Client: An arginine stands out at this site, right beside a histidine and within reach of two of the binder's aspartates. The target is an Activator of Hsp90 ATPase homologue 1/2-like C-terminal domain-containing protein from an unclassified Pseudonocardia.

The target sequence is: MVSTAHAAATVMDAPASAAFELLRDPAMHRHFDGSAVVGEPTTAEILSGVGQVFTMNMTYIDGDTVEHYLSDNILTMFDLNRTIAWTTAVHGGSPLGWTWRYDLAPTGDGTQVRLTYDWSDAPAATIRRFGVPLVGPDRLAESLRLLAALCASAQ

The starting minibinder, 76 residues long, is: REYTDKQIRLAFQFFQHFYYYRNPPFREEMEELGFDSENPDSITPEAIEKLKEKSPEMYEAFLKYREDFFEDLENQ

Backbone model:
Amino acid sequence: MVSTAHAAATVMDAPASAAFELLRDPAMHRHFDGSAVVGEPTTAEILSGVGQVFTMNMTYIDGDTVEHYLSDNILTMFDLNRTIAWTTAVHGGSPLGWTWRYDLAPTGDGTQVRLTYDWSDAPAATIRRFGVPLVGPDRLAESLRLLAALCASAQ
Amino acid sequence: REYTDKQIRLAFQFFQHFYYYRNPPFREEMEELGFDSENPDSITPEAIEKLKEKSPEMYEAFLKYREDFFEDLENQ
């Protein structure tokens, strides 16, 4: 079976609402993005529902190669303090076939956070063009570490 | 704007990650200066002063990042 998803999970010492408020704010994404590819959004807008689009400045570096581009991210799930997910498209284009999903669950006095990167809908040509999967599980775990650290700073 | 030592350390932790993967030569310089991305206690005023001396450009990048970081938090 060929893998079509990566996931990471952690438990953080913060309420789910603290994590969710960061996740729904694209201006904060660059501060906890484990890949360091995500920059600032093109508009300052707090996410509130499925179908909303947020466009991000992206910087990809591979050796000496640097690419700057825009990505459109379309919310596919929005369940306040529990789940937020989006699918990615090239700016002005259609979804490329991969999704990012955060799931939050209270646990005692903390929160379990799971991040899932799923490319099961990406066509073979798209996989080759973009080098999917774009990130491995270690970068997902790094995102969760940074998110947890950011939540902890707000306490 | 003035920042406390706690705020400086906090912003530097995130700057370190953000800049680390976007500037490959920066990674090696940071490690040589004693910064450990998994240990916030490695971020000391002495280490930051060494960074300023060794790479004024990276130090200025940190100052800009710190401004943006706290502005983004304030707009939260």
């Amino acid at each position: 079976m060929v893998s079509t998803a990566h996931a990471a999970a952690t438990v953080m010492d913060a309420p789910a609402s603290a994590a969710f408020e960061l996740l729904r704010d694209p201006a904060m994404h660059r501060h906890f993005d484990g890949s360091a590819v995500v920059g600032e959004p093109t508009t300052a807008e707090i996410l509130s529902g499925v179908g909303q689009v947020f466009t991000m400045n992206m910087t990809y570096i591979d050796g000496d190669t640097v690419e700057h581009y825009l990505s459109d991210n379309i919310l596919t799930m929005f369940d306040l303090n529990r789940t937020i997910a989006w699918t990615t498209a090239v700016h002005g284009g259609s979804p490329l076939g991969w999704t990012w999903r955060y799931d939050l669950a209270p646990t005692g006095d903390g929160t379990q956070v799971r991040l899932t990167y799923d490319w099961s809908d990406a066509p073979a040509a798209t996989i080759r063009r973009f080098g999917v999967p774009l990130v491995g599980p270690d970068r997902l775990a790094e995102s969760l570490r940074l998110l947890a650290a950011l939540c902890a700073s707000a306490q | 704007r003035e920042y406390t030592d706690k705020q400086i350390r906090l912003a530097f932790q995130f700057f370190q990650h953000f800049y680390y993967y976007r500037n490959p030569p920066f990674r090696e310089e940071m490690e040589e200066l004693g910064f450990d991305s998994e240990n916030p206690d490695s971020i000391t005023p002495e280490a930051i002063e060494k960074l300023k001396e060794k790479s004024p450009e990276m130090y200025e990048a940190f100052l800009k990042y710190r401004e943006d970081f706290f502005e983004d938090l304030e707009n939260q």

How do they fit together?

Consultant: Every structure here is modelled, and every verdict on binding is a prediction from scoring that model, not a measurement. The arginine is the target's Arg30. The binder's fourth helix meets it, His31 and Met28. The binder's first helix runs from the target helix bearing Leu146 and Leu150 to the target loop around Ala36. Each mutant is compared with the parent, the best design so far.

Client: What happens with tyrosine in place of the binder's Asp68?

Consultant: It is predicted to impair binding severely. Asp68 forms a salt bridge with the target's Arg30, whereas the mutant cannot be placed reliably on the target. Both charge and size change, and the bulky ring may be hard to accommodate.

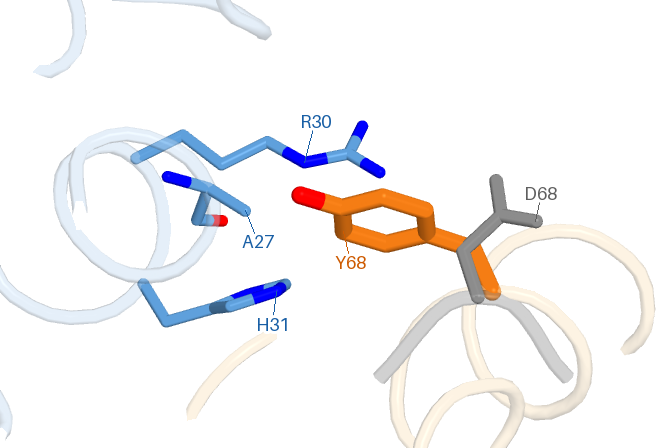
Tyrosine in place of Asp68, overlaid on the parent's pose near target Arg30 and His31, with the old side chain gray, the new one orange and target residues blue. These views use one predicted model apiece and draw its polar contacts as dashes; the text follows the consensus of the predictions, so the two can differ.

Client: Take leucine in place of Phe14, alanine in place of Asp72, phenylalanine in place of Leu73 and threonine in place of Gln76.

Consultant: That mutant is far inferior by the score, with no dependable binding arrangement. In the parent, Phe14 lies against the target's Leu146, Ala149 and Leu150, and Asp72 bonds to its Arg30 and His31. Leu73 and Gln76 cover the target's Met28, with Gln76 also reaching Leu22. No single mutation can be blamed.

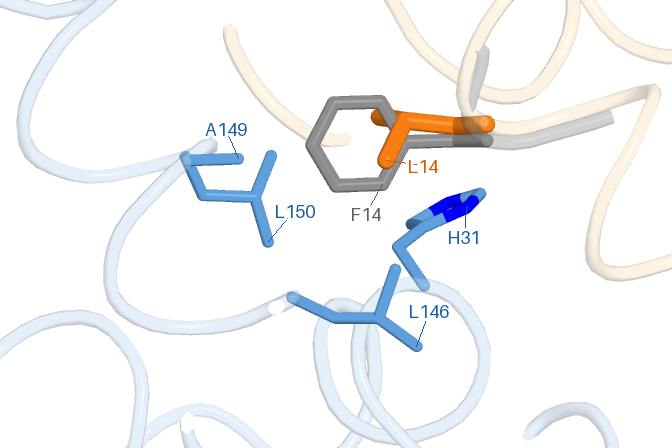
Leucine in place of Phe14, near target Leu146, Ala149 and Leu150.

Client: And lysine in place of Arg22, in the first helix?

Consultant: Predicted binding is greatly impaired. Arg22 hydrogen-bonds to the backbone of the target's Ala36, Val37 and Val38, and rests against its Ile61. Lysine keeps the Ile61 contact but bonds only to Ala36, and the binder's Phe18 loses touch with target Arg30. Positive charge alone is apparently insufficient; arginine's branched tip can span more of this loop.

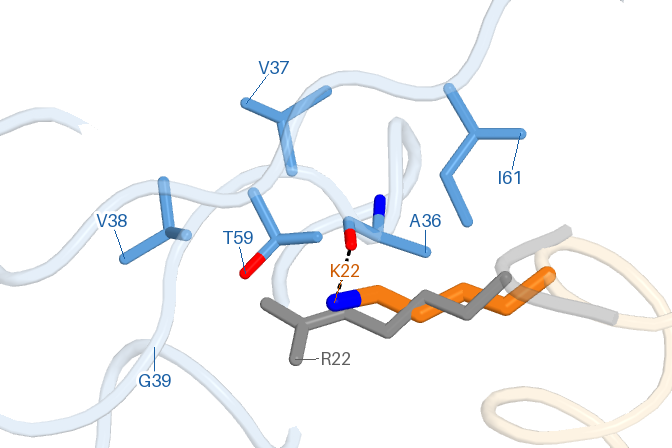
Lysine in place of Arg22, near target Ala36, Val37, Val38 and Ile61.

Client: How about valine in place of the binder's Leu73?

Consultant: By the score it is much inferior, and its position on the target becomes uncertain. Leu73 nestles against the target's Met28. Valine is also hydrophobic, but shorter and less suited to a helix, so reach and shape probably matter.

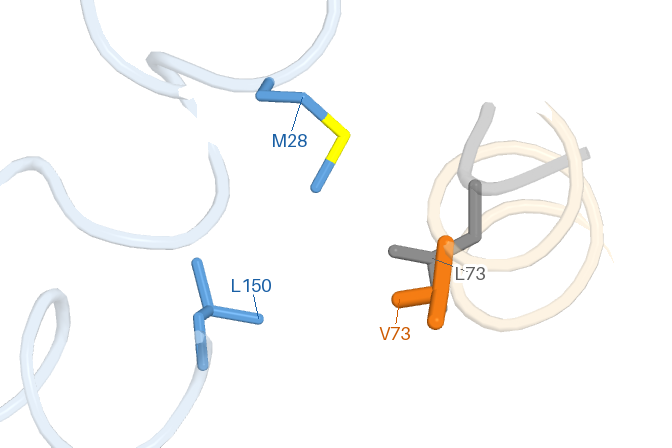
Valine in place of Leu73, near target Met28 and Leu150.

Client: What about aspartate in place of Asn23, in a binder loop?

Consultant: This mutation is predicted to impair binding. Either residue only grazes the target's Ile61, and the binder's Arg22 even gains a contact with target Thr59. The contacts don't explain the decline.

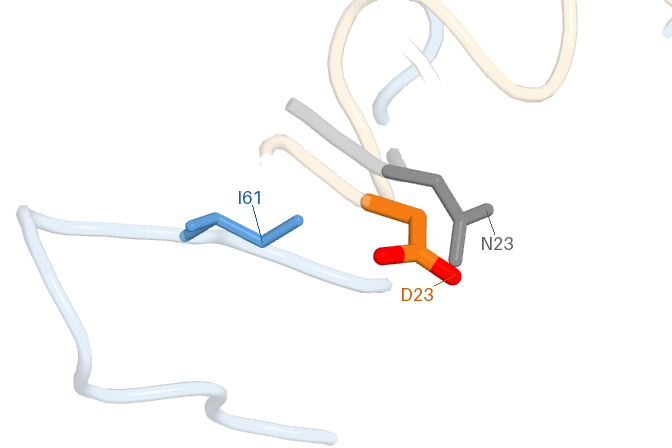
Aspartate in place of Asn23, near target Ile61.

Client: At the binder's tail, what does arginine in place of Gln76 do?

Consultant: The mutant is inferior by the score. Both side chains lie against the target's Leu22 and Met28, though the binder's Phe18 loses its contact with target Arg30. The link is unclear, and the starting design remains the parent.

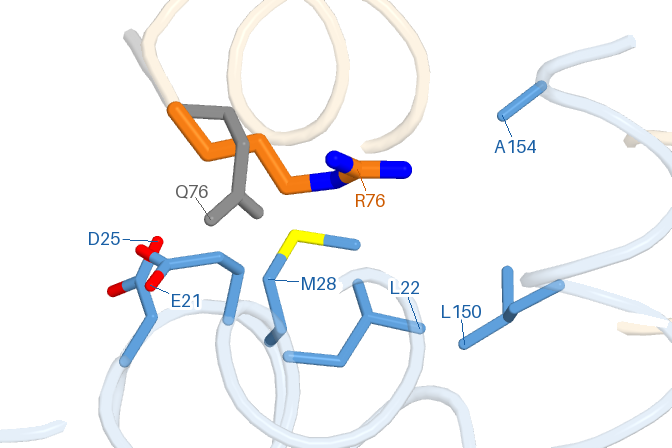
Arginine in place of Gln76, near target Leu22, Asp25 and Met28.

Client: And methionine in place of the binder's Tyr21?

Consultant: It is predicted to improve binding and is carried forward. Methionine keeps tyrosine's contacts with the target's Ala36 and Arg139 and adds Ser35, perhaps because a flexible chain follows the loop better than a ring. The binder's Arg22 gains target Thr59 but loses its bond to Val38, and Phe18 again loosens from target Arg30.

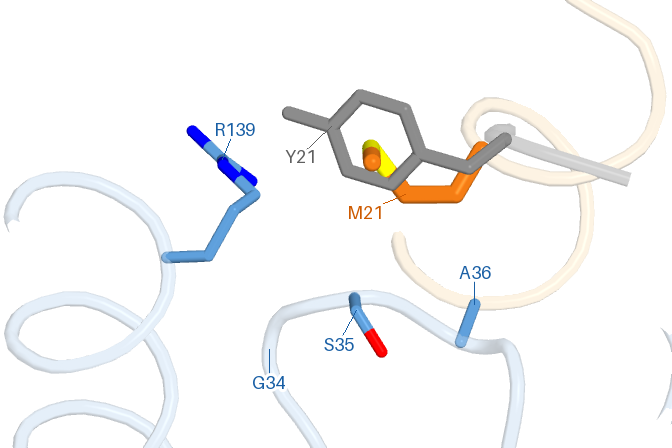
Methionine in place of Tyr21, near target Ser35, Ala36 and Arg139.

Client: Suppose we combine phenylalanine in place of Met21, proline in place of Asn23, arginine in place of Pro24 and glutamate in place of Asp68.

Consultant: The result is far inferior by the score, and no trustworthy complex emerges. The mutations alter Met21's fit against the target loop and lengthen the acid that pairs with target Arg30. Binder positions 23 and 24 have no stable target contact, but moving a proline could reshape the backbone. These effects cannot be separated.

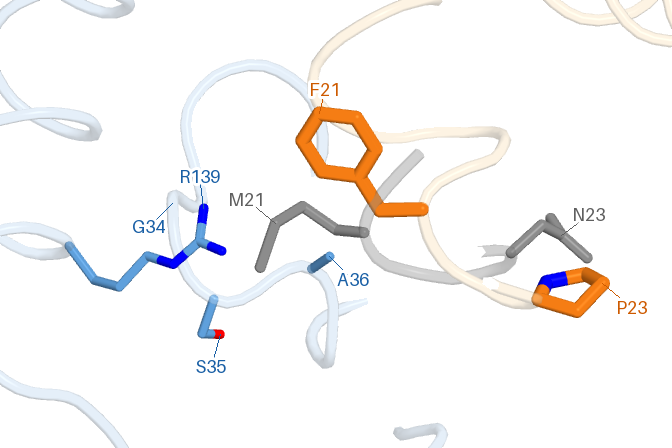
Phenylalanine in place of Met21 and proline in place of Asn23, with target Ser35, Ala36 and Arg139.

Client: What does arginine in place of Gln76 do on this parent?

Consultant: Again it is predicted to impair binding. Here Gln76 touches the target's Leu22 and hydrogen-bonds to its Asp25. Arginine touches Leu22 and Met28 but loses that bond and forms no salt bridge. The lost bond may contribute, though it cannot explain the earlier result.

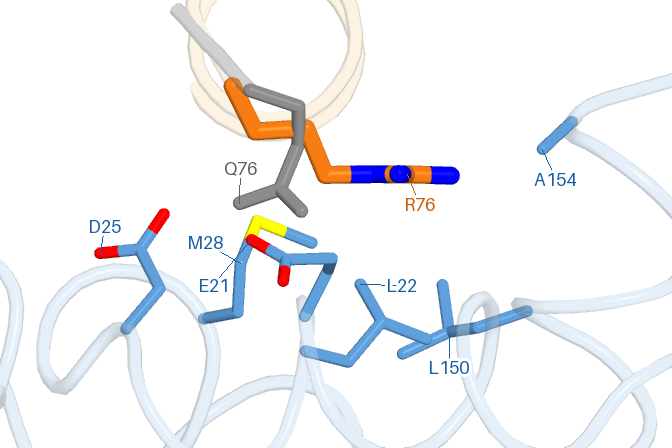
Arginine in place of Gln76, near target Glu21, Leu22 and Asp25.

Client: And lysine in place of the binder's Leu73?

Consultant: Expected binding is sharply impaired, and the model finds no convincing placement. Lysine brings a charge to where leucine meets the target's nonpolar Met28. Together with valine, this suggests a need for both hydrophobicity and the right shape.

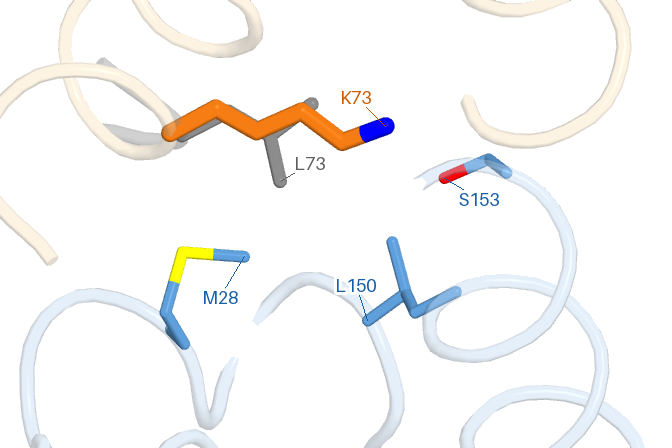
Lysine in place of Leu73, overlaid on the parent's pose near target Met28 and Leu150.

Client: Consider aspartate in place of Phe18, glutamine in place of Met21, glutamate in place of Arg22 and glutamate in place of Tyr65.

Consultant: This mutant is inferior by a wide margin in the score. Where Phe18 made only glancing contacts, Asp18 gains a salt bridge with the target's Arg30 and a hydrogen bond to its His31. But the binder shifts, and its Asp68 loses the bridge to Arg30. Gln21 retains only target Ala36, Glu22 gives up the backbone bonds to the loop, and Glu65 loses tyrosine's hold on His31. A new salt bridge need not make a better interface.

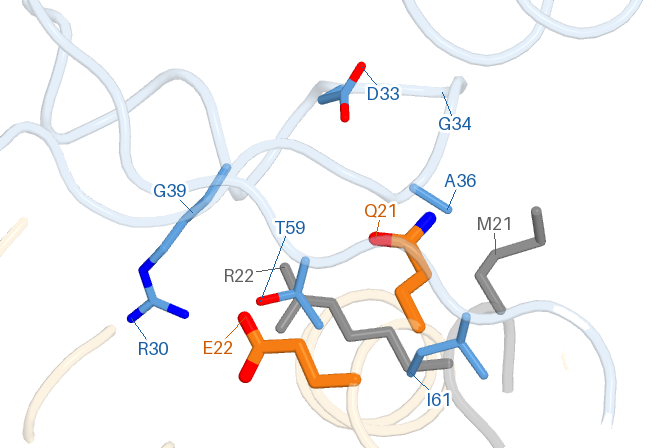
Glutamine in place of Met21 and glutamate in place of Arg22, near target Ala36, Thr59 and Ile61.

Client: What about asparagine in place of Phe69, in the fourth helix?

Consultant: A large impairment of binding is predicted, with the mutant's placement left unresolved. Phe69 sits against the target's His31 and Leu150. Small, polar asparagine probably cannot supply the nonpolar surface needed there.

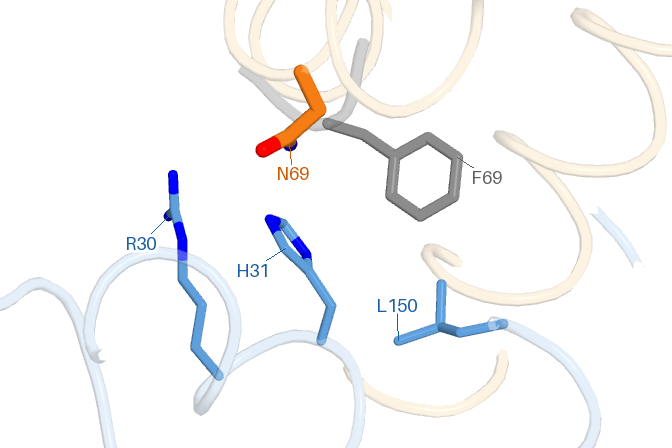
Asparagine in place of Phe69, overlaid on the parent's pose near target His31 and Leu150.

Client: And arginine in place of the binder's Phe18?

Consultant: It is superior by the score and becomes the parent. Phe18 only brushes the target's Arg30, Ala36 and Val38. Arginine lies along Arg30 and hydrogen-bonds to the backbone of Arg30 and Val38, which a phenyl ring cannot do. That seems to outweigh the bonds lost from the binder's His17, Arg22 and Gln76 to the target's Asp33, Val37 and Asp25, respectively.

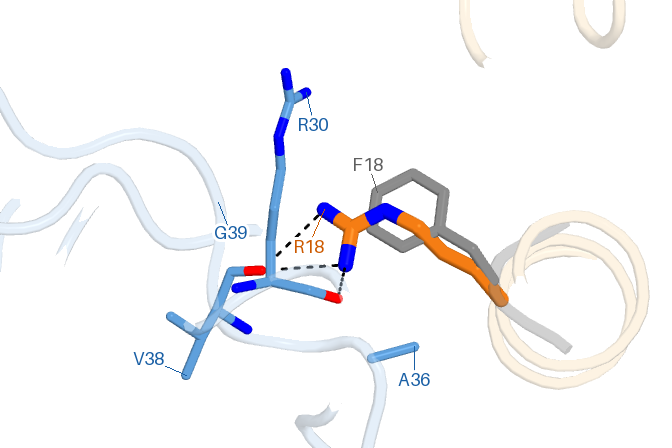
Arginine in place of Phe18, near target Arg30, Ala36 and Val38.

Client: How does serine in place of the binder's Asp68 fare?

Consultant: It is about level by the score, so the parent stays. The salt bridge to the target's Arg30 becomes a hydrogen bond, and the binder's Arg18 now sits close to Arg30's like charge. On this parent the acid is dispensable, which suggests tyrosine's earlier trouble involved its bulk.

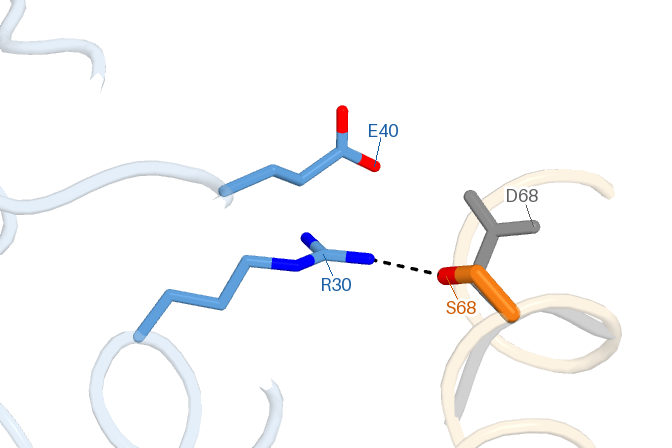
Serine in place of Asp68, near target Arg30 and Glu40.

Client: Take glutamine in place of Arg22, leucine in place of Phe69, leucine in place of Asp72 and arginine in place of Gln76.

Consultant: Together they are predicted to impair binding heavily, leaving no reliable complex to inspect. Leucine cannot reproduce Asp72's bonds to the target's Arg30 and His31, and arginine at binder position 76 is already unfavorable alone. Arg22's hold on the target loop and Phe69's on His31 are also at stake, so the cause stays open.

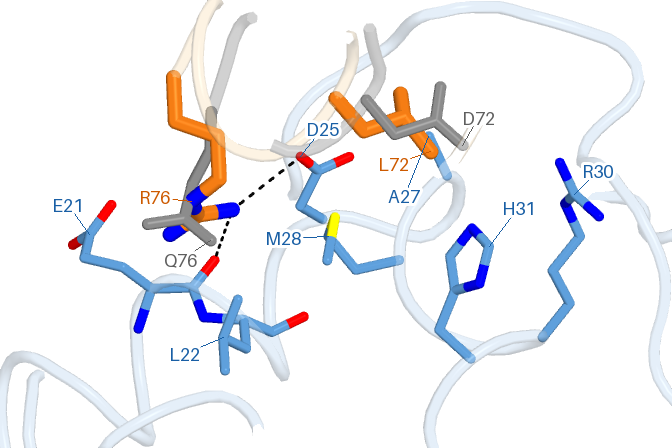
Arginine in place of Gln76 and leucine in place of Asp72, near target Leu22, Met28, Arg30 and His31.

Client: What about leucine in place of Phe14, asparagine in place of Pro25, leucine in place of Phe35 and leucine in place of Phe69?

Consultant: This combination is predicted to improve binding, and all four mutations pass to the new parent. Leu14 keeps the target's Leu146 and Leu150 but gives up Ala149, while Leu69 keeps His31 but gives up Leu150. The binder's Leu10 picks up both Ala149 and Leu150, so the smaller side chains may let this patch repack. Binder positions 25 and 35 make no lasting target contact before or after. Arg18 loses its snug contact with target Arg30, though their charges are close, and Gln76 leaves target Leu22. No one mutation can take the credit.

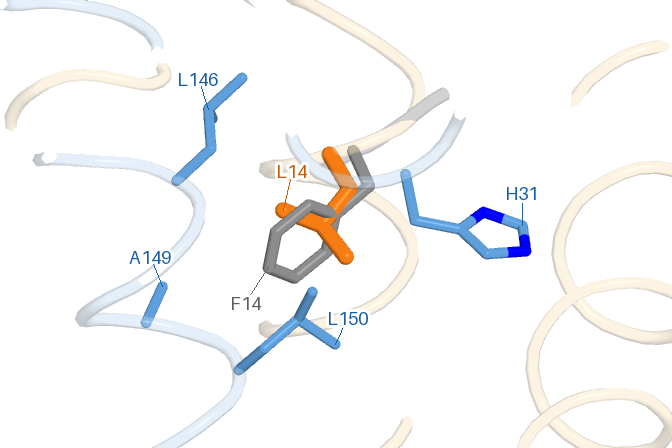
Leucine in place of Phe14, near target His31, Leu146 and Leu150.

Client: And glutamine in place of the binder's Arg22, by itself?

Consultant: Predicted binding is essentially unchanged, and the parent is retained. Glutamine keeps the bond to the target's Ala36 backbone and the Ile61 contact, losing Thr59, while the binder's Arg18 gains contact with Ala36. With Arg18 now bonding to target Val38, position 22 may carry less of the load than when lysine was tried.

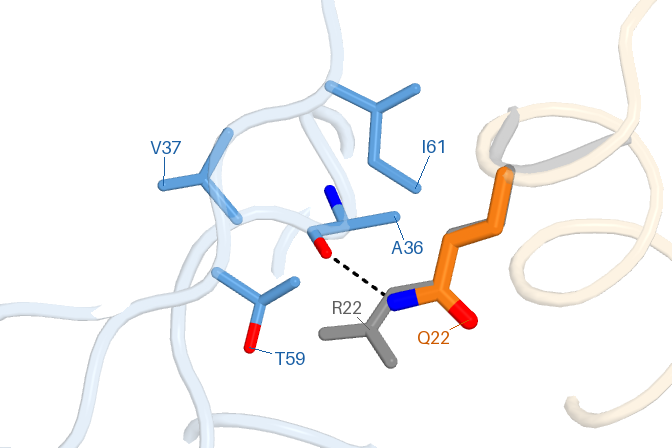
Glutamine in place of Arg22, near target Ala36, Thr59 and Ile61.

Client: What about aspartate in place of Lys6, aspartate in place of Gln13, glutamine in place of Arg18 and lysine in place of Arg22?

Consultant: The score rates that mutant inferior. Asp13 turns a faint contact into a salt bridge with the target's Arg145, while Asp6 loses lysine's light touch on target Ala152 and Ser153. Gln18 keeps the bond to the target's Arg30 backbone but loses Val38, and Lys22 loses the bond to Ala36. The binder's His17 gains hydrogen bonds, but its Leu10 and Met21 shed contacts. A looser grip on the target loop is a plausible cause, though not isolated.

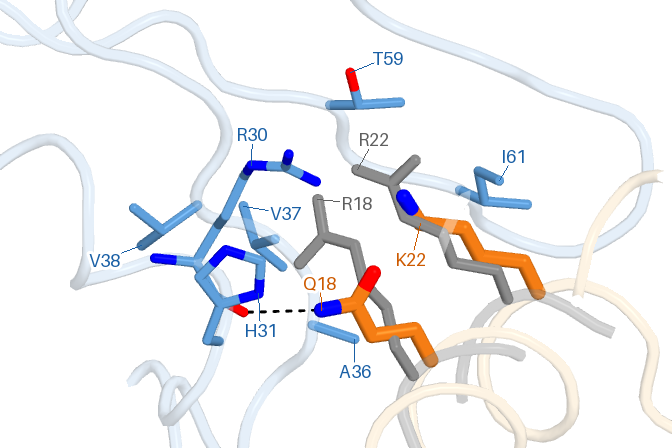
Glutamine in place of Arg18 and lysine in place of Arg22, near target Arg30, Ala36 and Val38.

Client: Which design is best overall?

Consultant: The one carrying Leu14, Arg18, Met21, Asn25, Leu35 and Leu69. It is far superior to the start by the score, and its interface is modelled with confidence.

Its sequence is: REYTDKQIRLAFQLFQHRYYMRNPNFREEMEELGLDSENPDSITPEAIEKLKEKSPEMYEAFLKYREDLFEDLENQ

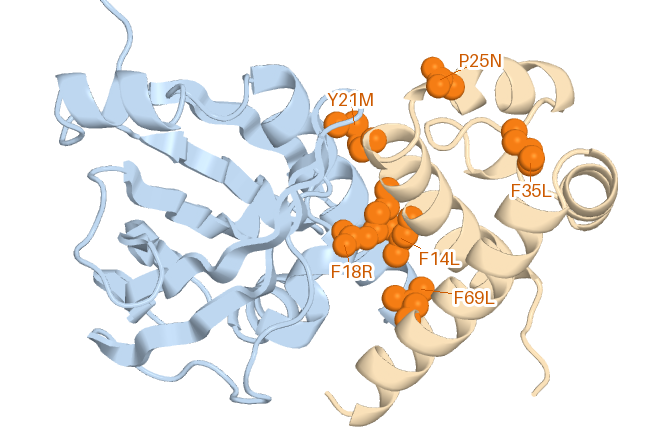
The whole final complex, with the target pale blue, the binder pale orange and side chains that differ from the start as orange spheres.

Client: So what does this target want from a binder?

Consultant: The predictions favor hydrogen-bond donors for the target's exposed backbone: arginine at binder position 18 for Arg30 and Val38, His17 for Gly34, and arginine, or glutamine alongside Arg18, at 22 for Ala36. Flexible methionine at 21 suits the same loop.

They also favor well-fitted hydrophobic side chains: leucines at 10 and 14 against the target's Leu146 to Leu150 patch, leucine at 69 against His31, and leucine at 73 against Met28. The binder's Tyr65 and Asp72 bond to target His31, and Asp72 also to Arg30, although neither was changed alone. Position 68 accepts aspartate or serine.

The predictions argue against tyrosine at binder position 68, asparagine at 69, valine or lysine at 73, lysine at 22, aspartate at 23 and arginine at 76, and against adding salt bridges at the expense of backbone hydrogen bonds.